# Refining a minibinder against an Rrf2 family regulator

The target is an Rrf2 family transcriptional regulator from Paenibacillus, and the sequence used may cover just one domain.

Target sequence: MTKRNIGSLQYKSFGLALQALVVLAKDGGTCPSCEIAKMMSSEPTLLRRILAKLAKESILVTREGRDGGYTLNKAPDQLTLAEVYRALEVGEARHEAVSGTMCVSDFGTQMKTACCGILEEVDRSVTEVLKNYTVADVVRKAGY

Starting binder, 84 residues: MSEEAKEKAEDIVEVAEILAEAAKKAKSEEGMKIIMREIDYLERELKKIFKEEAEEDEEYKEEFDKYFEEFYKFYKEVKELLKQ

Folding the sequences together gives this model.
Amino acid sequence: MTKRNIGSLQYKSFGLALQALVVLAKDGGTCPSCEIAKMMSSEPTLLRRILAKLAKESILVTREGRDGGYTLNKAPDQLTLAEVYRALEVGEARHEAVSGTMCVSDFGTQMKTACCGILEEVDRSVTEVLKNYTVADVVRKAGY
Amino acid sequence: MSEEAKEKAEDIVEVAEILAEAAKKAKSEEGMKIIMREIDYLERELKKIFKEEAEEDEEYKEEFDKYFEEFYKFYKEVKELLKQ
Repeated sequence: MTKRNIGSLQYKSFGLALQALVVLAKDGGTCPSCEIAKMMSSEPTLLRRILAKLAKESILVTREGRDGGYTLNKAPDQLTLAEVYRALEVGEARHEAVSGTMCVSDFGTQMKTACCGILEEVDRSVTEVLKNYTVADVVRKAGY
Repeated sequence: MSEEAKEKAEDIVEVAEILAEAAKKAKSEEGMKIIMREIDYLERELKKIFKEEAEEDEEYKEEFDKYFEEFYKFYKEVKELLKQ
């Protein structure tokens, strides 16, 4: 995704990823990206980006079959939301958005360094919360 | 060419790059075929945008050639990996 879309996409990507993972966990098998998109009523290109990122990070694998596609690489109760958050680089997008507001100067460079440290603490706190939840927890909370 | 069309084309090229990276980690020919299927879908979508938004305007055609050039770089990478 281009720089101009990073900030708005970070929250959307995580939410769509959770939905896709719930679909795959509930279905228990392999699902083509077009079927996942249909079930979620989501924009197909954005969903394909999310699935590709999850596959790149080994959260999903691709498998052949009559209706081959994506499947979970781990059981849903072994997939933490922290792993999903990291795979989608949500924290990196936030850091990049903040860093992009800093002026090009010695002051701006010093501000980037100071803010980077603070944002790393925020990211660790988010990860500490998310590591306590799995895809299975989301499935259960959604009433499946 | 609309700003929406440019964003979609850029998204398609970027997704192709991610898929090429995923393909380098694929462990089976079967998984590679699925990734190739995803890239074939993206090729059709990129061509559709070109036909609808750029084909009849020389300036837009030149801009769109940059998208095709980048896209086919990644397309070729996946195709070569599948031959292995």

The site has two parts: a positively charged helical face bearing target R48, R49, A52, K53, A55 and K56, and a strand and loop running from target T62 to Y70. The binder's first helix lies along the helical face, while its second covers the strand and loop and reaches target R48.

All structures and effects on binding here are computed, not measured. Each variant makes replacements in the binder and is compared with the baseline, the best design so far.

## 1. E3R/L19D

E3R/L19D gives a large predicted loss, and the model cannot place the binder reliably. In the baseline, binder E3 has no steady partner, while L19 rests against target A52. Putting a charged aspartate against that methyl group is the likelier cause, though neither replacement is tested alone.

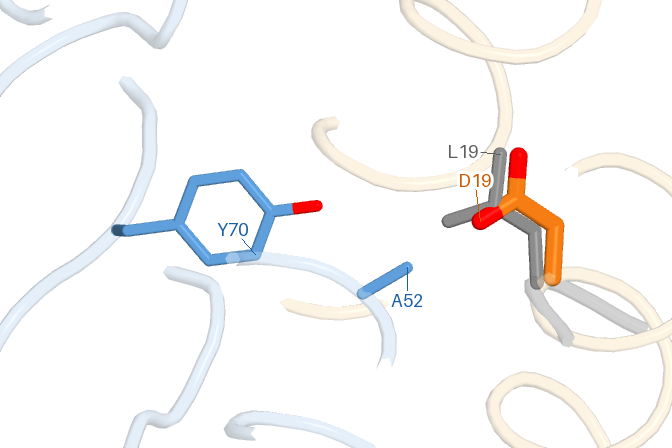
L19D is overlaid on the earlier pose near target A52 and Y70, with the old side chain gray, the new one orange and target residues blue. Throughout, dashed lines are the polar contacts of just the one model drawn; some don't hold up in repeat predictions, and the text doesn't count them.

## 2. I34F

With I34F, predicted affinity is higher. Binder I34 touches target T62, R63, E64, G68 and G69; phenylalanine keeps T62 and the glycines and reaches Y70. Glycines leave backbone exposed, which may suit a flat ring. Binder E30 also no longer sits close to the like charge of target E64, although binder R37 and E38 lose hydrogen bonds. This variant becomes the baseline.

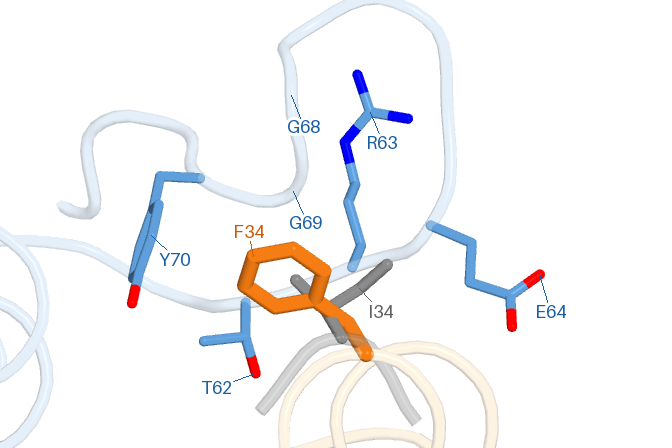
I34F is shown with target T62, R63, E64, G68, G69 and Y70.

## 3. A22S

A22S brings a large predicted loss and leaves the binding mode uncertain. Binder A22 fits against target A55 and K56. Serine is only slightly bigger, but its hydroxyl may have to shed water without finding a hydrogen-bond partner in this nonpolar spot.

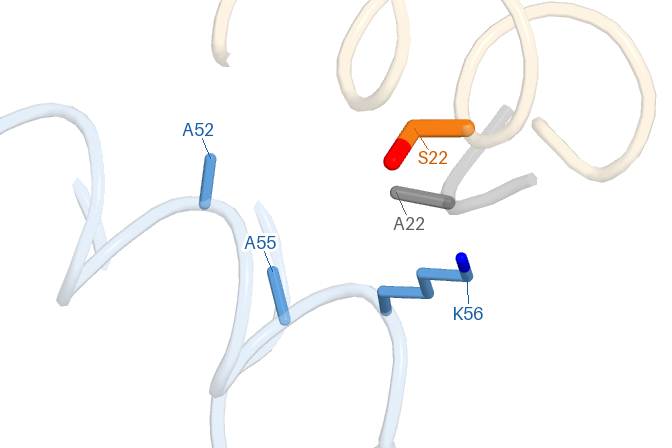
A22S is shown with target A52, A55 and K56.

## 4. E14Q

Predicted affinity falls sharply with E14Q, and no dependable complex emerges. Binder E14 lies against target R49 and forms a salt bridge with it. Glutamine has nearly the same shape but is neutral, which suggests that the negative charge is what matters.

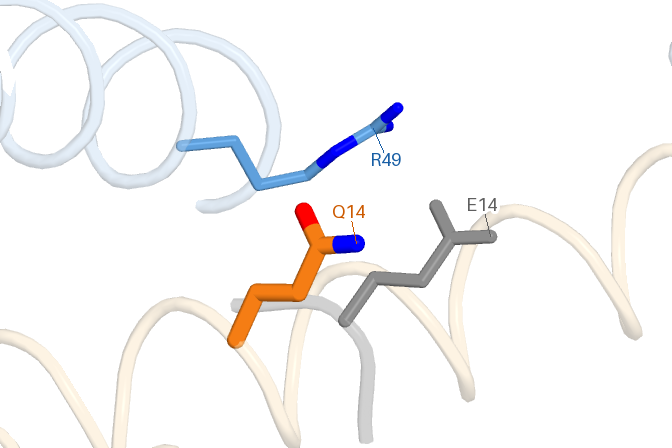
E14Q is shown with target R49.

## 5. E3W/Y41Q

E3W/Y41Q produces a large predicted loss, without a trustworthy pose. Binder Y41 leans on target R48, and aromatic rings pair well with arginine's flat, charged tip. Glutamine would forfeit that pairing, but tryptophan at the previously non-contacting binder position 3 may share the blame.

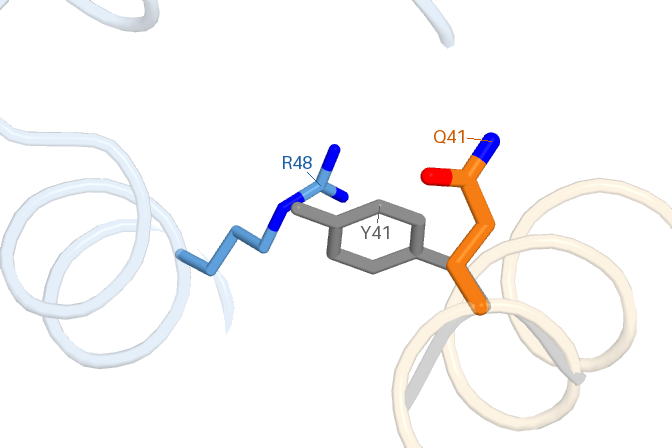
Y41Q is overlaid on the earlier pose beside target R48.

## 6. E30R/I35L

For E30R/I35L, predicted affinity is lower. Binder position 30 still touches target E64, with no salt bridge despite the now opposite charges, and position 35 still touches target T62. Elsewhere, binder V15 loses contact with target R48. These small differences do not reveal which replacement is responsible.

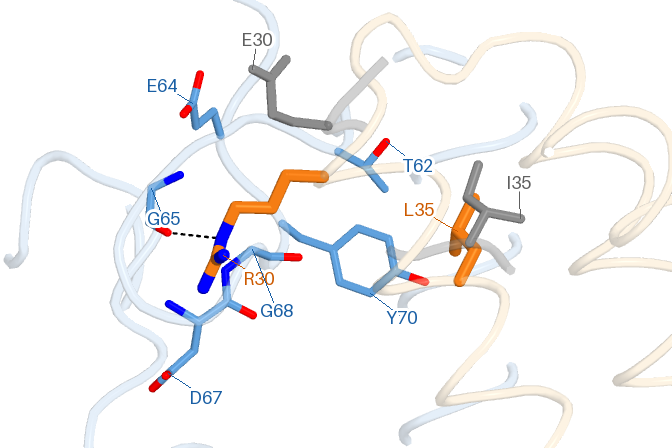
E30R and I35L are shown with target T62, E64, G65, D67, G68 and Y70.

## 7. D11M/M36L

D11M/M36L yields a predicted gain. Binder D11 forms a salt bridge with target R49, whereas methionine nestles against target L9, T45, L46 and R49. Binder K8 gains a salt bridge to target E43, and binder E38 gains contacts with target S33 and R48.

Binder position 36 has no steady target contact either way, so methionine's nonpolar packing is the plausible, though unisolated, explanation. Both replacements join the baseline.

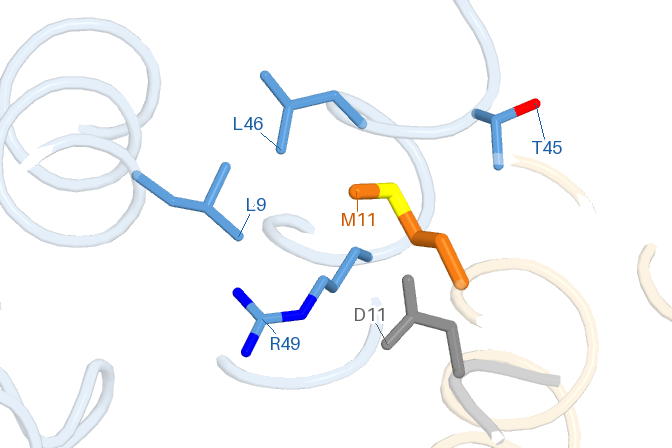
D11M is shown with target L9, T45, L46 and R49.

## 8. G31P

G31P leads to a predicted loss. The backbone of binder G31 hydrogen-bonds to target T62, while proline only grazes that residue. Proline lacks an amide hydrogen and can strain a helix, either of which could explain the missing bond. Binder A22 also parts from target A55, and binder F34 from target G68.

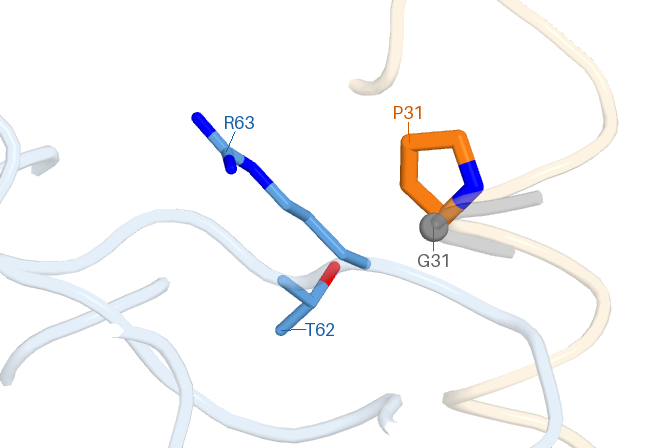
G31P is shown with target T62 and R63.

## 9. E14Y

With E14Y, predicted affinity is much lower and the binder finds no convincing placement. Tyrosine could in principle stack on target R49, but it cannot reproduce the salt bridge of binder E14. As with glutamine, losing the charge is the likely problem.

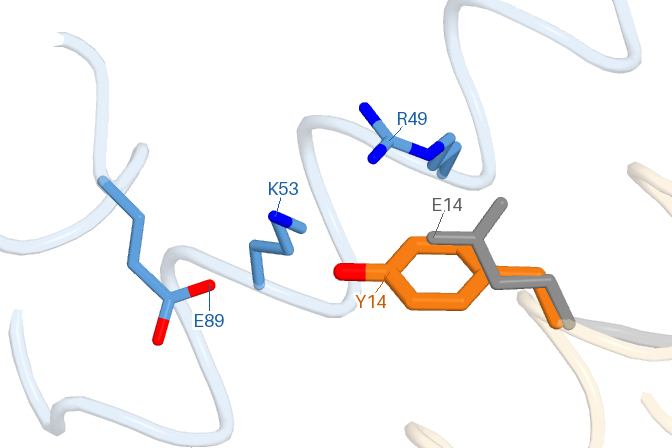
E14Y is overlaid on the earlier pose near target R49, K53 and E89.

## 10. S2P/I18Y

Predicted affinity rises with S2P/I18Y. Binder I18 contacts target A52, K53 and K56; tyrosine keeps these and adds R49. A broad ring can lie along the carbon chains of lysine and arginine, which may outweigh the contacts lost elsewhere, including the salt bridge from binder K8 to target E43.

Binder position 2 has no steady partner before or after, though an indirect effect of proline cannot be excluded. Both replacements enter the baseline.

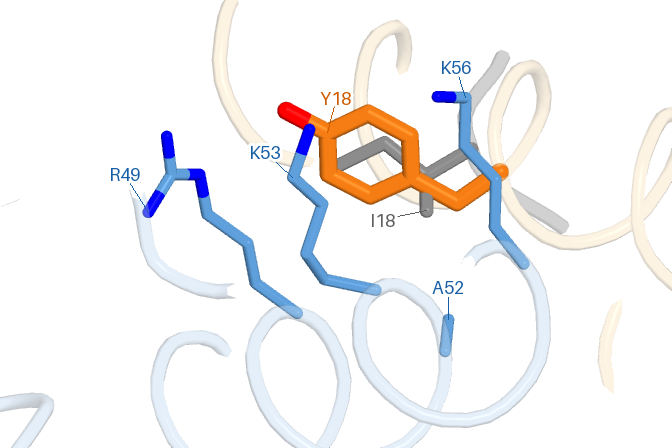
I18Y is shown with target R49, A52, K53 and K56.

## 11. K6R/E30S

K6R/E30S leaves predicted affinity about level. Binder position 6 makes no lasting target contact. At binder position 30, packing against target E64 gives way to hydrogen bonding with its backbone. New hydrogen bonds need not help, perhaps because they replace bonds to water. The baseline stays.

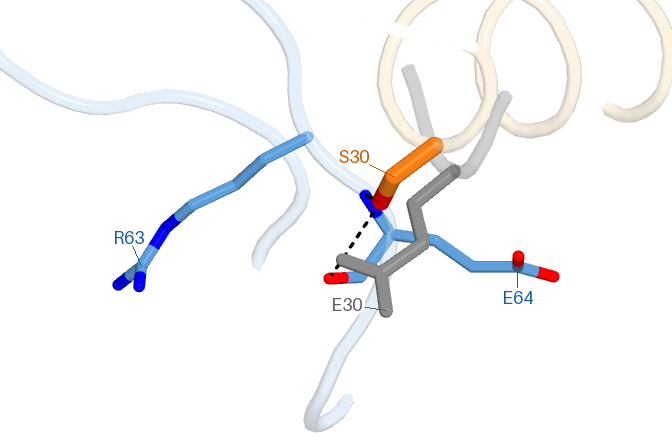
E30S is shown with target R63 and E64.

## 12. E14Y

Retried on the baseline containing Y18, E14Y gives a large predicted loss. The salt bridge to target R49 disappears, and the pose shifts as the new tyrosine settles against target R49, A52, K53 and K56. Binder Y18 loses target R49 and K53, and binder L19 loses target A52. The new ring appears to take over Y18's place without making up for the charge.

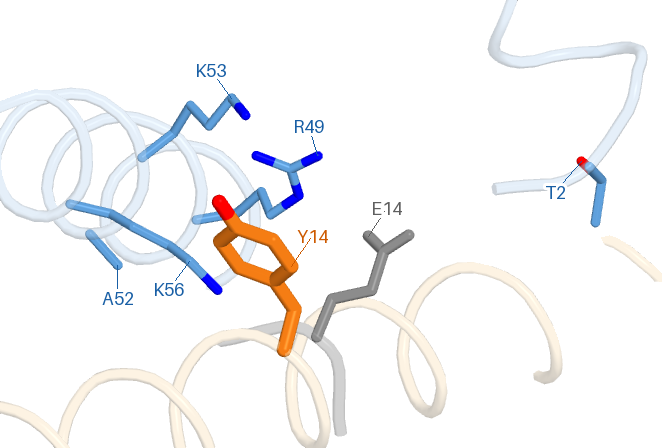
E14Y is shown with target T2, R49, A52, K53 and K56.

## 13. E14R

Under E14R, predicted affinity drops steeply. The salt bridge dwindles to a glancing contact with target R49, as expected between like charges. The backbone hydrogen bond from binder G31 to target T62 also goes. Neutral, aromatic and positive replacements all point to a need for negative charge here.

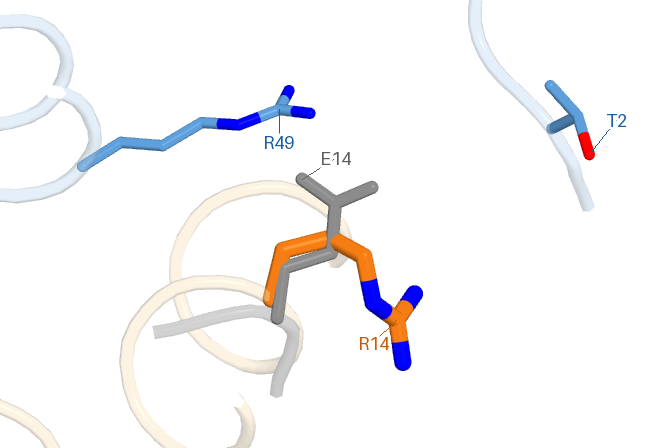
E14R is shown with target T2 and R49.

## 14. E7G/F34Q

The outcome of E7G/F34Q is a large predicted loss. Glutamine at binder position 34 keeps target T62 and G69 but trades G68 and Y70 for R63 and E64. Its polar amide may suit this patch poorly. Binder position 7 has no steady contact in either design, but glycine could weaken the first helix, so the cause is unresolved.

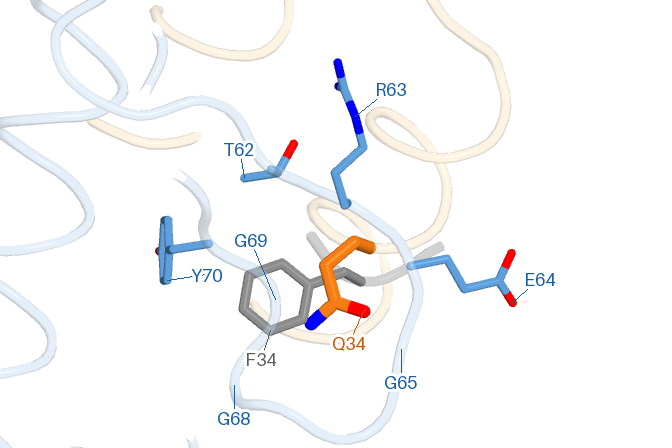
F34Q is shown with target T62, R63, E64, G65, G68, G69 and Y70.

## 15. K8H/E38W

Predicted affinity is far lower for K8H/E38W, with no well-defined complex. In the baseline, binder K8 only brushes target T45, while binder E38 forms a salt bridge with target R48. Swapping that acid for a bulky neutral ring is the stronger suspect, although histidine may contribute.

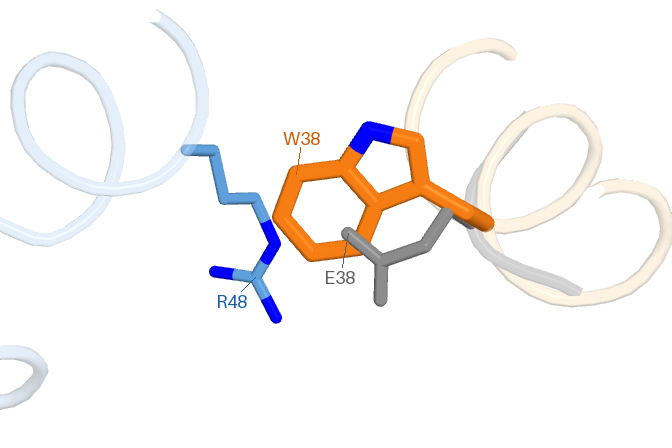
E38W is overlaid on the earlier pose beside target R48.

## 16. V15T/F34V

V15T/F34V makes little predicted difference. Threonine at binder position 15 keeps target R49 but loses R48. Valine at position 34 touches target T62, E64 and G69, giving up G68 and Y70, while binder E38 gains a hydrogen bond to target S33. A ring at position 34 therefore seems dispensable in this setting, though the two replacements could offset each other. Neither is kept.

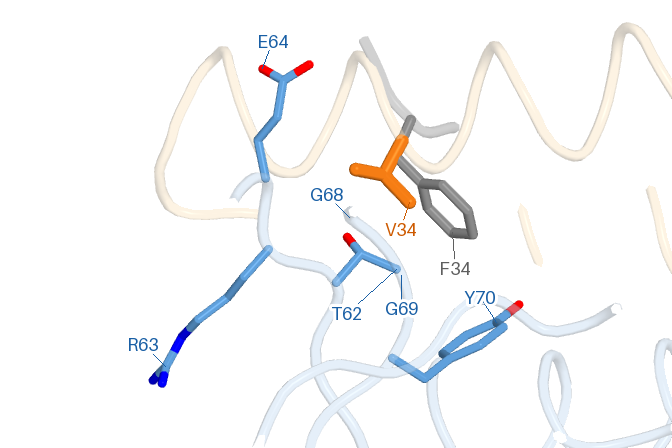
F34V is shown with target T62, R63, E64, G68, G69 and Y70.

## 17. E10F

With E10F, predicted affinity is essentially unchanged. Binder E10 hydrogen-bonds to the backbone of target M1, and phenylalanine finds no steady partner. Chain ends are often mobile, which may be why this bond counts for little. The baseline is retained.

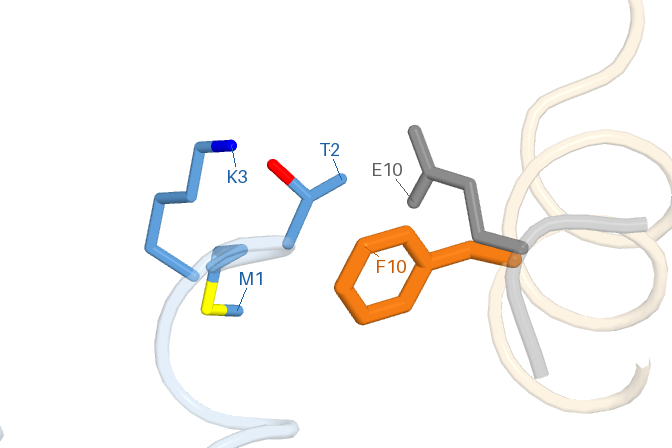
E10F is shown with target M1, T2 and K3.

## The final design

The best design is variant 10, carrying S2P/D11M/I18Y/I34F/M36L. Its predicted affinity is far higher than that of the start, and its interface is modelled with confidence.

Final sequence: MPEEAKEKAEMIVEVAEYLAEAAKKAKSEEGMKFILREIDYLERELKKIFKEEAEEDEEYKEEFDKYFEEFYKFYKEVKELLKQ

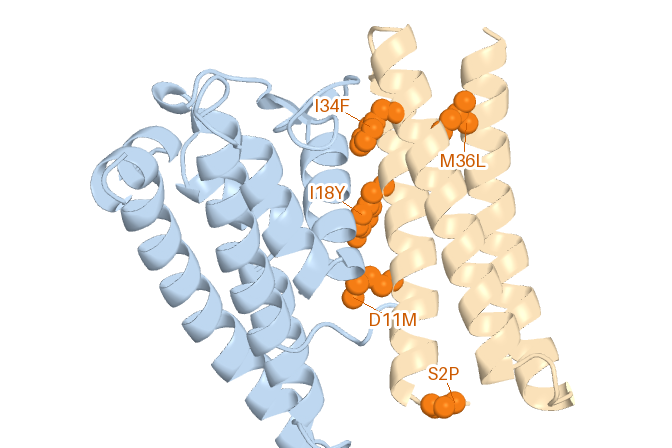
The whole final complex shows the target in pale blue and the binder in pale orange, with side chains that differ from the start as orange spheres.

## What this target wants

On the binder's first helix, the predictions most clearly favor glutamate at position 14, paired with target R49; glutamine, tyrosine and arginine all bring large predicted losses. They also favor nonpolar packing around it: methionine at 11 against target T45 and L46, and tyrosine at 18 along target R49, K53 and K56, though each arrived with a second replacement. Alanine at 22 is preferred to serine, and position 19, facing target A52, probably should stay nonpolar.

On the second helix, the predictions favor glycine over proline at 31, preserving the backbone bond to target T62. Position 34 appears to want a hydrophobic side chain, with phenylalanine ahead of isoleucine and valine tolerated alongside V15T. Evidence from paired replacements also supports keeping binder E38 and Y41 against target R48.

Binder positions 6 and 10 look permissive, and position 30 accepts serine in the pairing tried. The changes the predictions discourage are removing the charge at 14 or 38, putting polar groups into the nonpolar contacts at 19, 22 and 34, and blocking the backbone at 31.